The binder covered a mixed surface on a toxin from an Actinomycetes bacterium: short strands and loops rich in arginine, bordered by helices bearing aromatic and aliphatic side chains.

Target sequence: MSTRFNPQPIARGPRRRHQARVQKFSADPVLLAYLDGLAISDSEVPPVVDAVCLAMGVESPRLRFHARRSPYTGATEQPRWWLIDLYGEDRIRSIERDGNRTLPQHGAIRLGRTTTLMTVAHELGHHLVFVLDPLATPAHGRRWVHRFDQAAKKIRALI

Starting sequence of the 88-residue minibinder: MDREEAREILEAVLRRRYGEDVEVEFEDVDDDEIVAAVADGKRFFYDTDSGFVHRLTEDDEAKPIALAASRNNPNLLDYDDDGNPIPE

Predicted structure:
């Protein structure tokens, strides 16, 4: 995939505590600080996510973008197939019928309409763990840091 | 799903998790698909499109604590404090 884009610098936000925690455990904290300073819009996220997922050999999650001011930086949901493996298909179908909805086969990532490249890498880290390391714990453990670093490197290559 | 139904689902999840007597205080959110609340000194939201209930960390990261389908909670998957679903 030959995706290239020119992300916009942003002012420092209230997420410095999260950034510092991730930088403490990351193999490349300079890269992560750089990505945290770069904004990306909802129209730019899908090709970036698709490019990273293609490079990692995994299916892309469904992407959803919410109001301009989101109560969260991002959220990642387990794939439907992952939940089926854990609970059985009958259980998951029952939940879907009761909620009148269908869970995405390859999971989902929910983001604000404007976010940072570090946030995108962070959520992709969770998605990659679910797909490639499905039994890994804790949620921000060593496997997550590894997948987060991989996603960040793939994103950097697209700039 | 209407907003009142979504609030009832979120309230039921939080009372299941933190006790029937927990005080649940809803917050206004500029998003039609999100219901947000404070309970037990923590912030939560329910994504009405996906069914996931999340707890917000101090850094505004979302950790799933439940997958909830209806206000009658017979079809709910619980998640542990690390955001992993609890097998049945």
């Amino acid at each position: 995939m030959s995706t290239r884009f020119n992300p916009q610098p942003i002012a420092r936000g209230p997420r410095r505590r999260h950034q510092a925690r991730v930088q403490k455990f990351s193999a490349d904290p300079v890269l992560l600080a750089y990505l945290d300073g770069l904004a990306i819009s909802d129209s730019e996220v899908p090709p970036v996510v698709d490019a990273v997922c293609l490079a990692m050999g995994v299916e892309s999650p469904r992407l959803r973008f919410h109001a301009r001011r989101s109560p969260y930086t991002g959220a990642t949901e387990q794939p439907r197939w992952w939940l089926i493996d854990l609970y059985g298909e009958d259980r998951i179908r029952s939940i879907e019928r009761d909620g009148n909805r269908t869970l995405p086969q390859h999971g989902a990532i929910r983001l604000g309409r404007t976010t940072t490249l570090m946030t995108v890498a962070h959520e992709l880290g969770h998605h990659l763990v679910f797909v490639l390391d499905p039994l890994a714990t804790p949620a921000h453990g060593r496997r997550w840091v590894h997948r987060f670093d991989q996603a960040a490197k793939k994103i950097r290559a697209l700039i | 799903m209407d907003r009142e139904e979504a609030r009832e689902i979120l309230e039921a999840v939080l009372r299941r998790r933190y006790g029937e007597d927990v005080e649940v205080e809803f917050e206004d959110v500029d998003d039609d698909e999100i219901v947000a609340a404070v309970a037990d000194g923590k912030r939560f939201f329910y994504d009405t499109d996906s069914g996931f209930v999340h707890r917000l960390t101090e850094d505004d990261e979302a950790k799933p604590i439940a997958l909830a389908a209806s206000r009658n909670n017979p079809n709910l998957l619980d998640y542990d404090d690390d955001g992993n679903p609890i097998p049945e």

All structures and binding effects described here were computed, not measured. Each variant was compared with the parent sequence, the best design up to that point.

The substitution A69H enlarged a binder loop alanine that rested against target D98. It was predicted to impair binding. The histidine touched target I95 and G99 as well as D98, so wider contact brought no benefit, perhaps because a ring was awkward to accommodate so close to the helix.

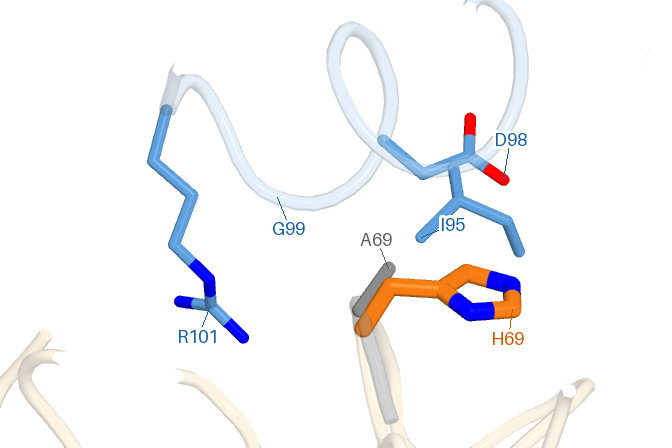
A69H beside target I95, D98, G99 and R101, with the old side chain gray, the new one orange and target residues blue. Each close-up shows one of several predicted models, with close polar atoms joined by dashes; the text counts only contacts that most of the models share.

F52T replaced a phenylalanine on a binder strand that lay against target E77. Computed binding went down. Threonine hardly reached E77, and binder D47 no longer packed against target R110. The ring probably supplied a breadth of surface that a short side chain could not.

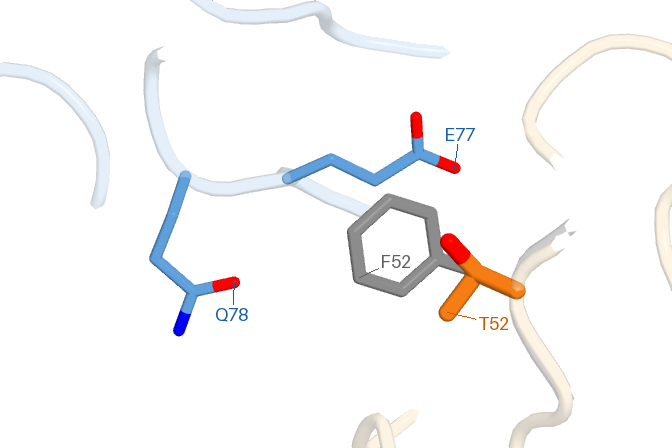
F52T with target E77 and Q78.

Binder E88, at the chain's end, leaned on target Y87 and R91 and formed a salt bridge with the arginine. E88W brought a predicted loss. Tryptophan still touched both residues, and binder N84 gained contacts with target P138 and A139, but these apparently did not repay the missing charge pair.

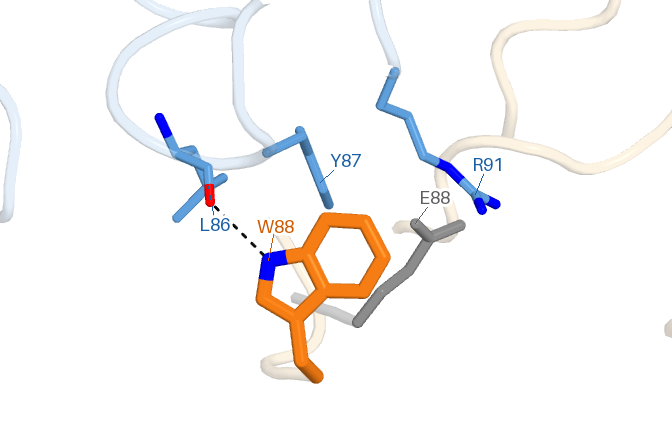
E88W with target L86, Y87 and R91.

D31I+L76F altered two binder loops. D31 had hydrogen-bonded to target H66 and the backbone of A67, while the backbone of L76 had bonded to target R91. The predicted loss was large, and the variant could not be placed on the target with confidence. Isoleucine cannot make aspartate's side-chain hydrogen bonds, but either substitution might have been responsible.

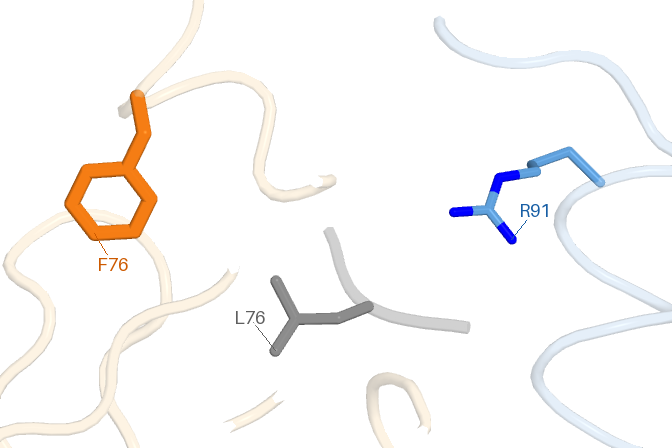
L76F near target R91, with the variant overlaid on the earlier design's pose.

E61L removed a binder strand glutamate that hydrogen-bonded to target H18. Computed binding fell sharply, again leaving no reliable arrangement of the two chains. A purely nonpolar group may have been ill suited to this histidine-lined site, although the lost bond alone hardly explained so large an effect.

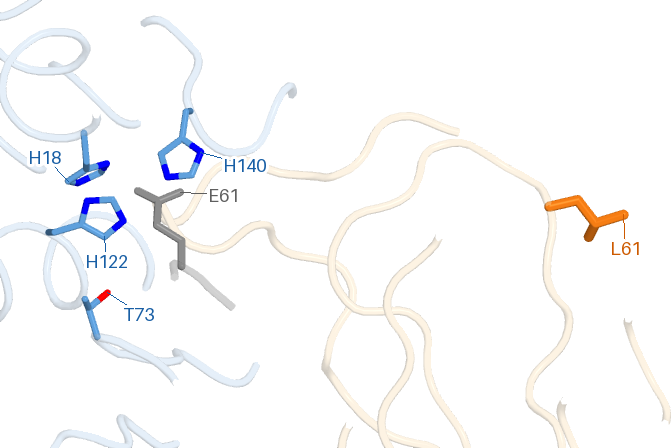
E61L overlaid on the earlier design's pose, with target H18, T73, H122 and H140.

In D30A+A69I, binder D30 had only grazed target A67, and A69 had rested on target D98. The pair was predicted to impair binding. A30 brushed target R68, and I69 met target I95, G99 and R101. Some packing appeared elsewhere, but binder D60 lost its backbone pairing with target T73, and binder L67 left target I95. Crowding at position 69 would fit the histidine result, though D30A could have contributed.

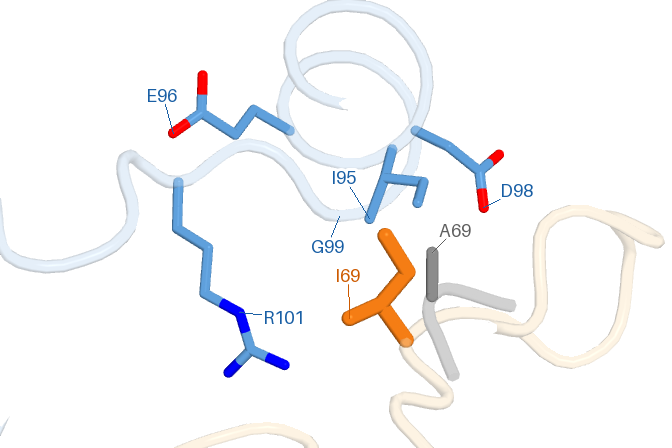
A69I with target I95, E96, D98, G99 and R101.

E61T put a short, hydroxyl-bearing residue in place of the glutamate bonded to target H18. Computed binding was essentially unchanged. Threonine settled against target H122 instead, suggesting that neither the negative charge nor the H18 bond was indispensable.

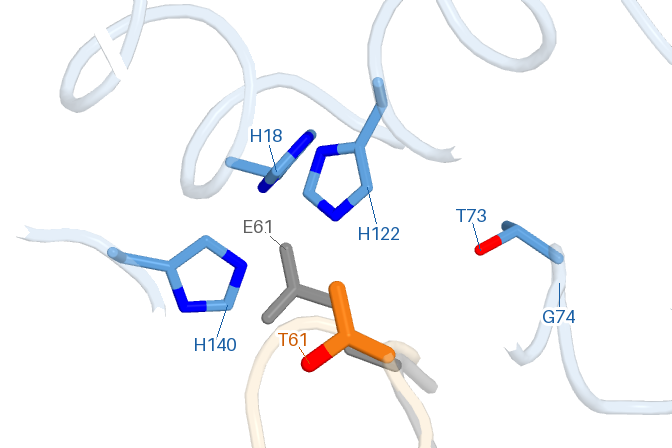
E61T with target H18, T73, G74, H122 and H140.

E61A trimmed the same H18-bonded glutamate to a methyl group. This time there was a predicted loss. Alanine made only glancing contact with target G74 and H122. Taken with leucine and threonine, it suggested that the site preferred some polarity and enough size to reach a partner.

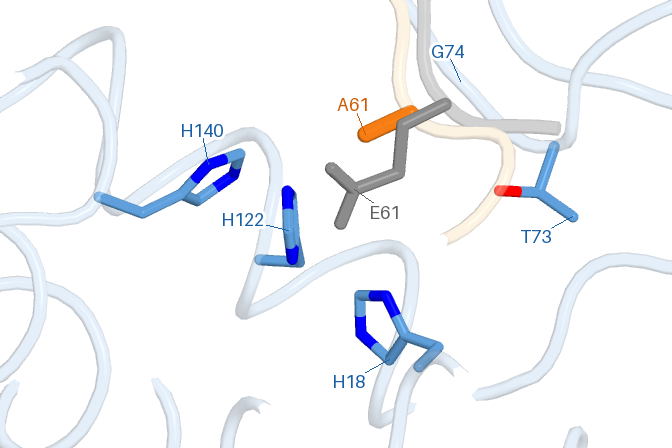
E61A with target H18, T73, G74, H122 and H140.

D49E+L77F lengthened a binder aspartate that formed salt bridges with target R62 and R64, and enlarged a leucine seated on target Y87 and I95. The prediction showed no appreciable change in binding. E49 kept the R64 bridge but not the one to R62, while F77 spread onto target L83, R91 and I92 as well. Binder D60 gained a bridge to target R113, and binder E88 lost its packing on Y87 and R91. Gains and losses may have cancelled.

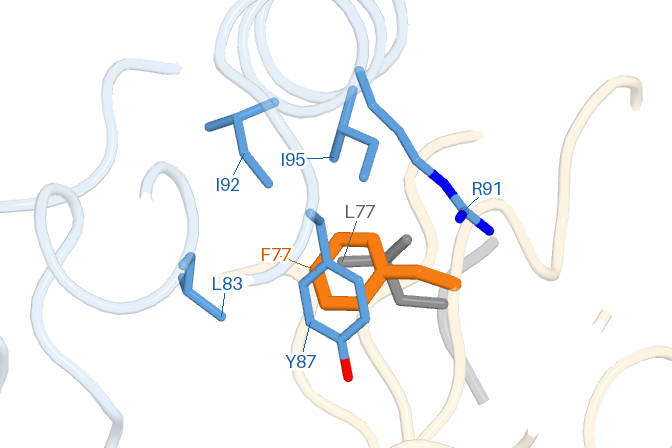
L77F with target L83, Y87, R91, I92 and I95.

L77V shortened the binder leucine that spanned target Y87 and I95. It was predicted to impair binding. Valine reached only Y87, and binder E88 slipped off that tyrosine. This hydrophobic patch seemed to require at least the reach of leucine.

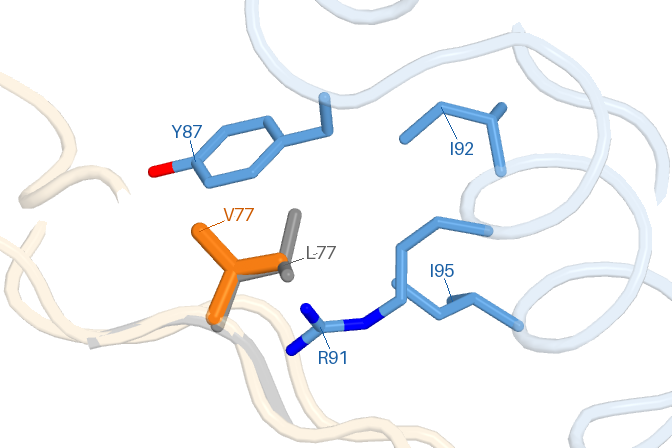
L77V with target Y87, R91, I92 and I95.

I34S changed a binder strand isoleucine that lightly touched target P71 and Y72. Computed binding went down, and serine held no lasting contact with the target. So faint an original contact explained little, though the isoleucine may also have supported the binder's own sheet.

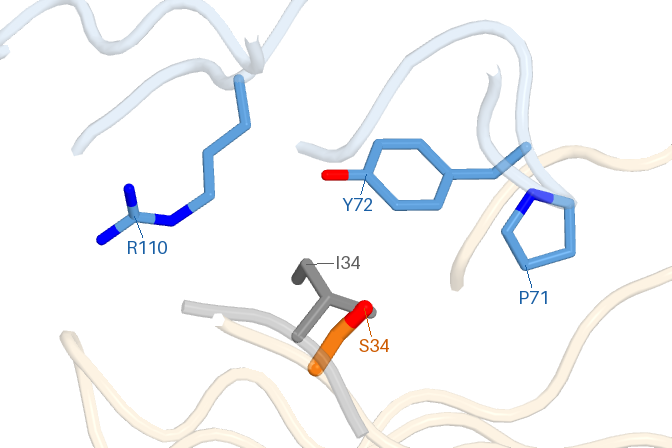
I34S with target P71, Y72 and R110.

T57D introduced a charge at a binder strand position that had no persistent target partner. The result was a predicted gain, and this variant became the parent sequence. The aspartate only skimmed target H140, while binder E61 now lay against target H122, close to the like charge of E123. These contacts did not clearly account for the gain, although attraction to nearby basic residues was plausible: later models paired D57 with target R21.

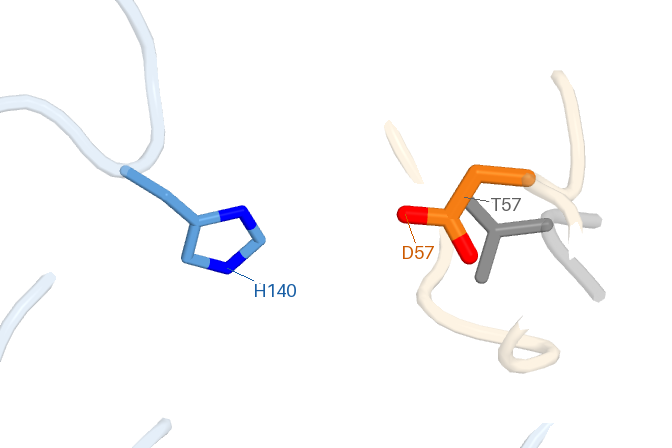
T57D with target H140.

E88W was then made in the new parent sequence, where the glutamate still contacted target Y87 and paired with R91. Computed binding went down here too. Tryptophan again kept the packing without the salt bridge, strengthening the inference that the charge mattered.

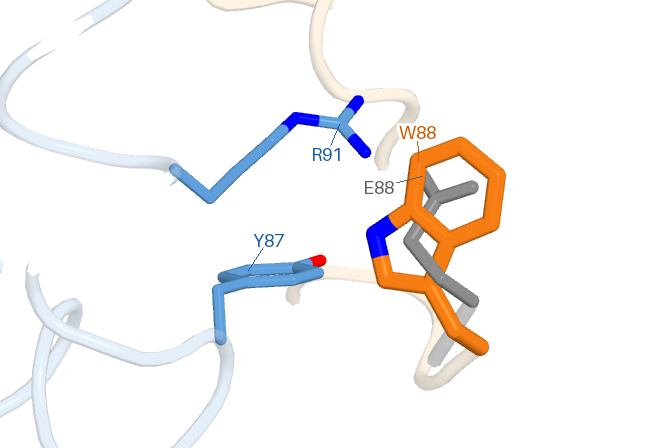
E88W with target Y87 and R91.

E33D+E61Y changed two binder glutamates. E33 had formed a salt bridge with target R64, and E61 had by now hydrogen-bonded to target H122, near the acidic E123. The pair was predicted to improve binding and was carried forward. D33 had no stable contact in this model, whereas Y61 lay against target T73, T119 and H122 and hydrogen-bonded to T119. The backbone of binder D59 also bonded to T73. Tyrosine plausibly combined bulk with a polar tip while removing charge repulsion, but its share could not be separated from that of E33D.

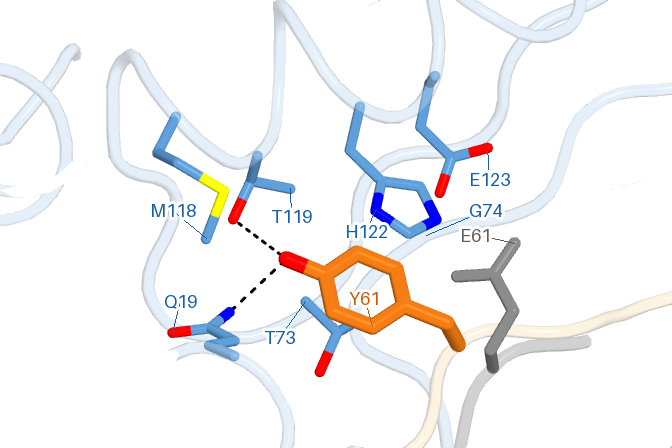
E61Y with target Q19, T73, G74, M118, T119, H122 and E123.

L76P replaced a binder loop leucine whose backbone hydrogen-bonded to target R91. Computed binding went up, and the proline joined the parent sequence. It preserved that bond and added packing on target I95. Elsewhere, binder Y46 and the backbone of A68 bonded to target R101, and binder S70 pressed against target D98. Proline restricts backbone motion and may have held the loop in a shape suited to the helix.

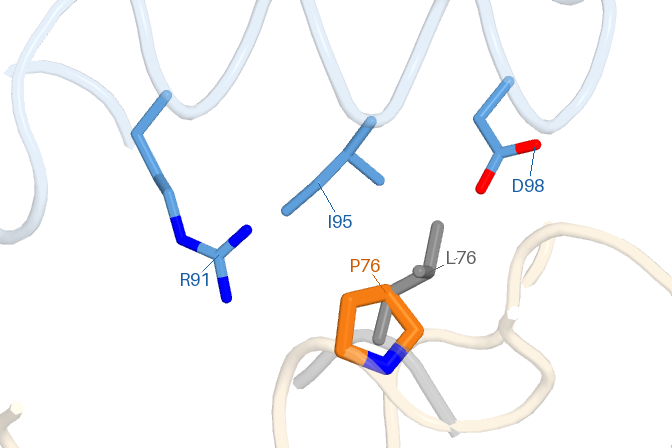
L76P with target R91, I95 and D98.

D30Y exchanged a binder loop aspartate, now resting on target R68, for an aromatic residue. Predicted binding stayed about level, so the parent sequence was kept. Tyrosine lay against target R69 and bonded to R68 through its backbone. Binder F45 reached target P71, while binder D57 traded its salt bridge with target R21 for a hydrogen bond to H18. The contacts seemed to have been redistributed without net benefit.

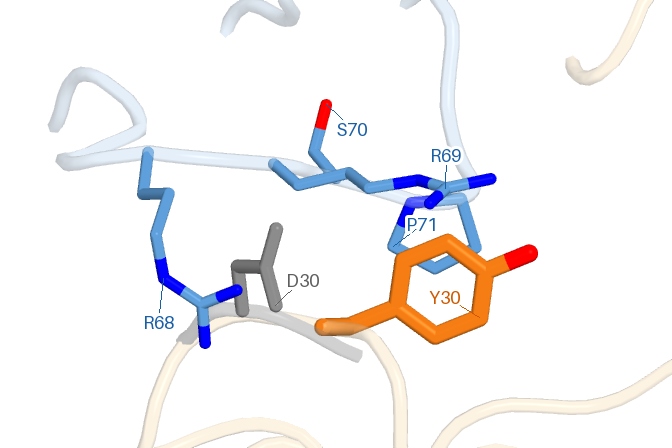
D30Y with target R68, R69, S70 and P71.

E88D shortened the binder glutamate that touched target Y87 and R91. It was predicted to leave binding much the same and was not retained. Aspartate gave up packing on R91 but kept the salt bridge and the Y87 contact. Set against tryptophan, this suggested that charge counted for more than length.

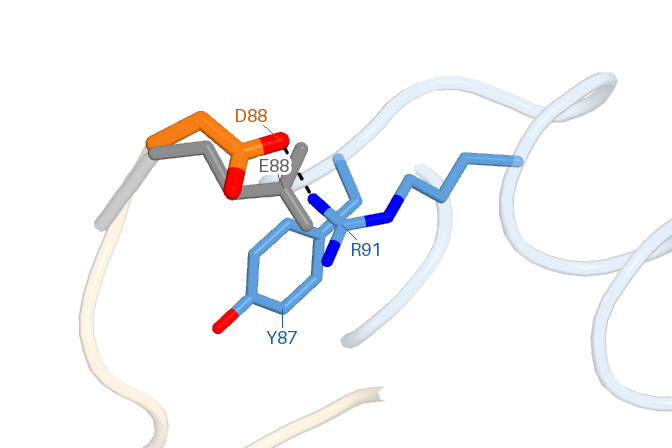
E88D with target Y87 and R91.

The best design overall carried E33D+T57D+E61Y+L76P. Its predicted binding was far better than that of the starting design, and its interface was modelled with confidence.

Final sequence: MDREEAREILEAVLRRRYGEDVEVEFEDVDDDDIVAAVADGKRFFYDTDSGFVHRLDEDDYAKPIALAASRNNPNPLDYDDDGNPIPE

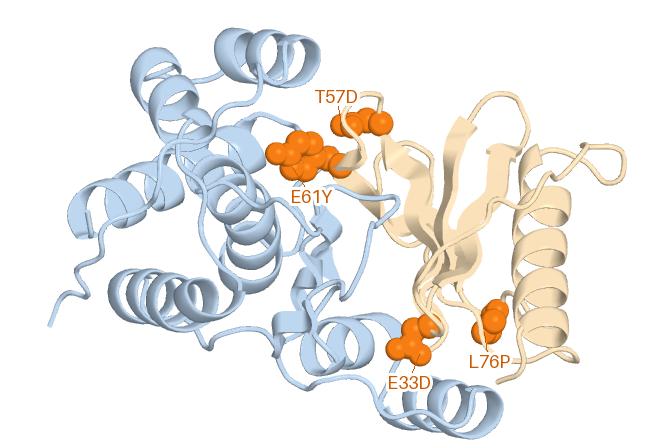
The final complex, with the target pale blue, the binder pale orange and side chains that differ from the start shown as orange spheres.

The predictions favored a binder that met this target's arginines with acidic side chains. In the final model, binder D31, D33 and D47 paired with target R110, D47 and D49 with R64, D57 with R21, and E88 with R91, where aspartate served equally well. At the center, binder D60 and A62 paired with the backbone of target T73 and G74. Between them, position 61 fared best with tyrosine, introduced alongside E33D, and tolerated threonine.

Around these polar contacts, the predictions favored phenylalanine at binder position 52 against target E77, isoleucine at 34 beside target Y72, a small residue at 69, and proline at 76 with a leucine-sized or larger hydrophobe at 77 over the helices bearing target Y87 and I95. They argued against shrinking 34, 52 or 77, adding bulk at 69, placing leucine or alanine at 61, combining D31I with L76F, or exchanging the acid at 88 for tryptophan.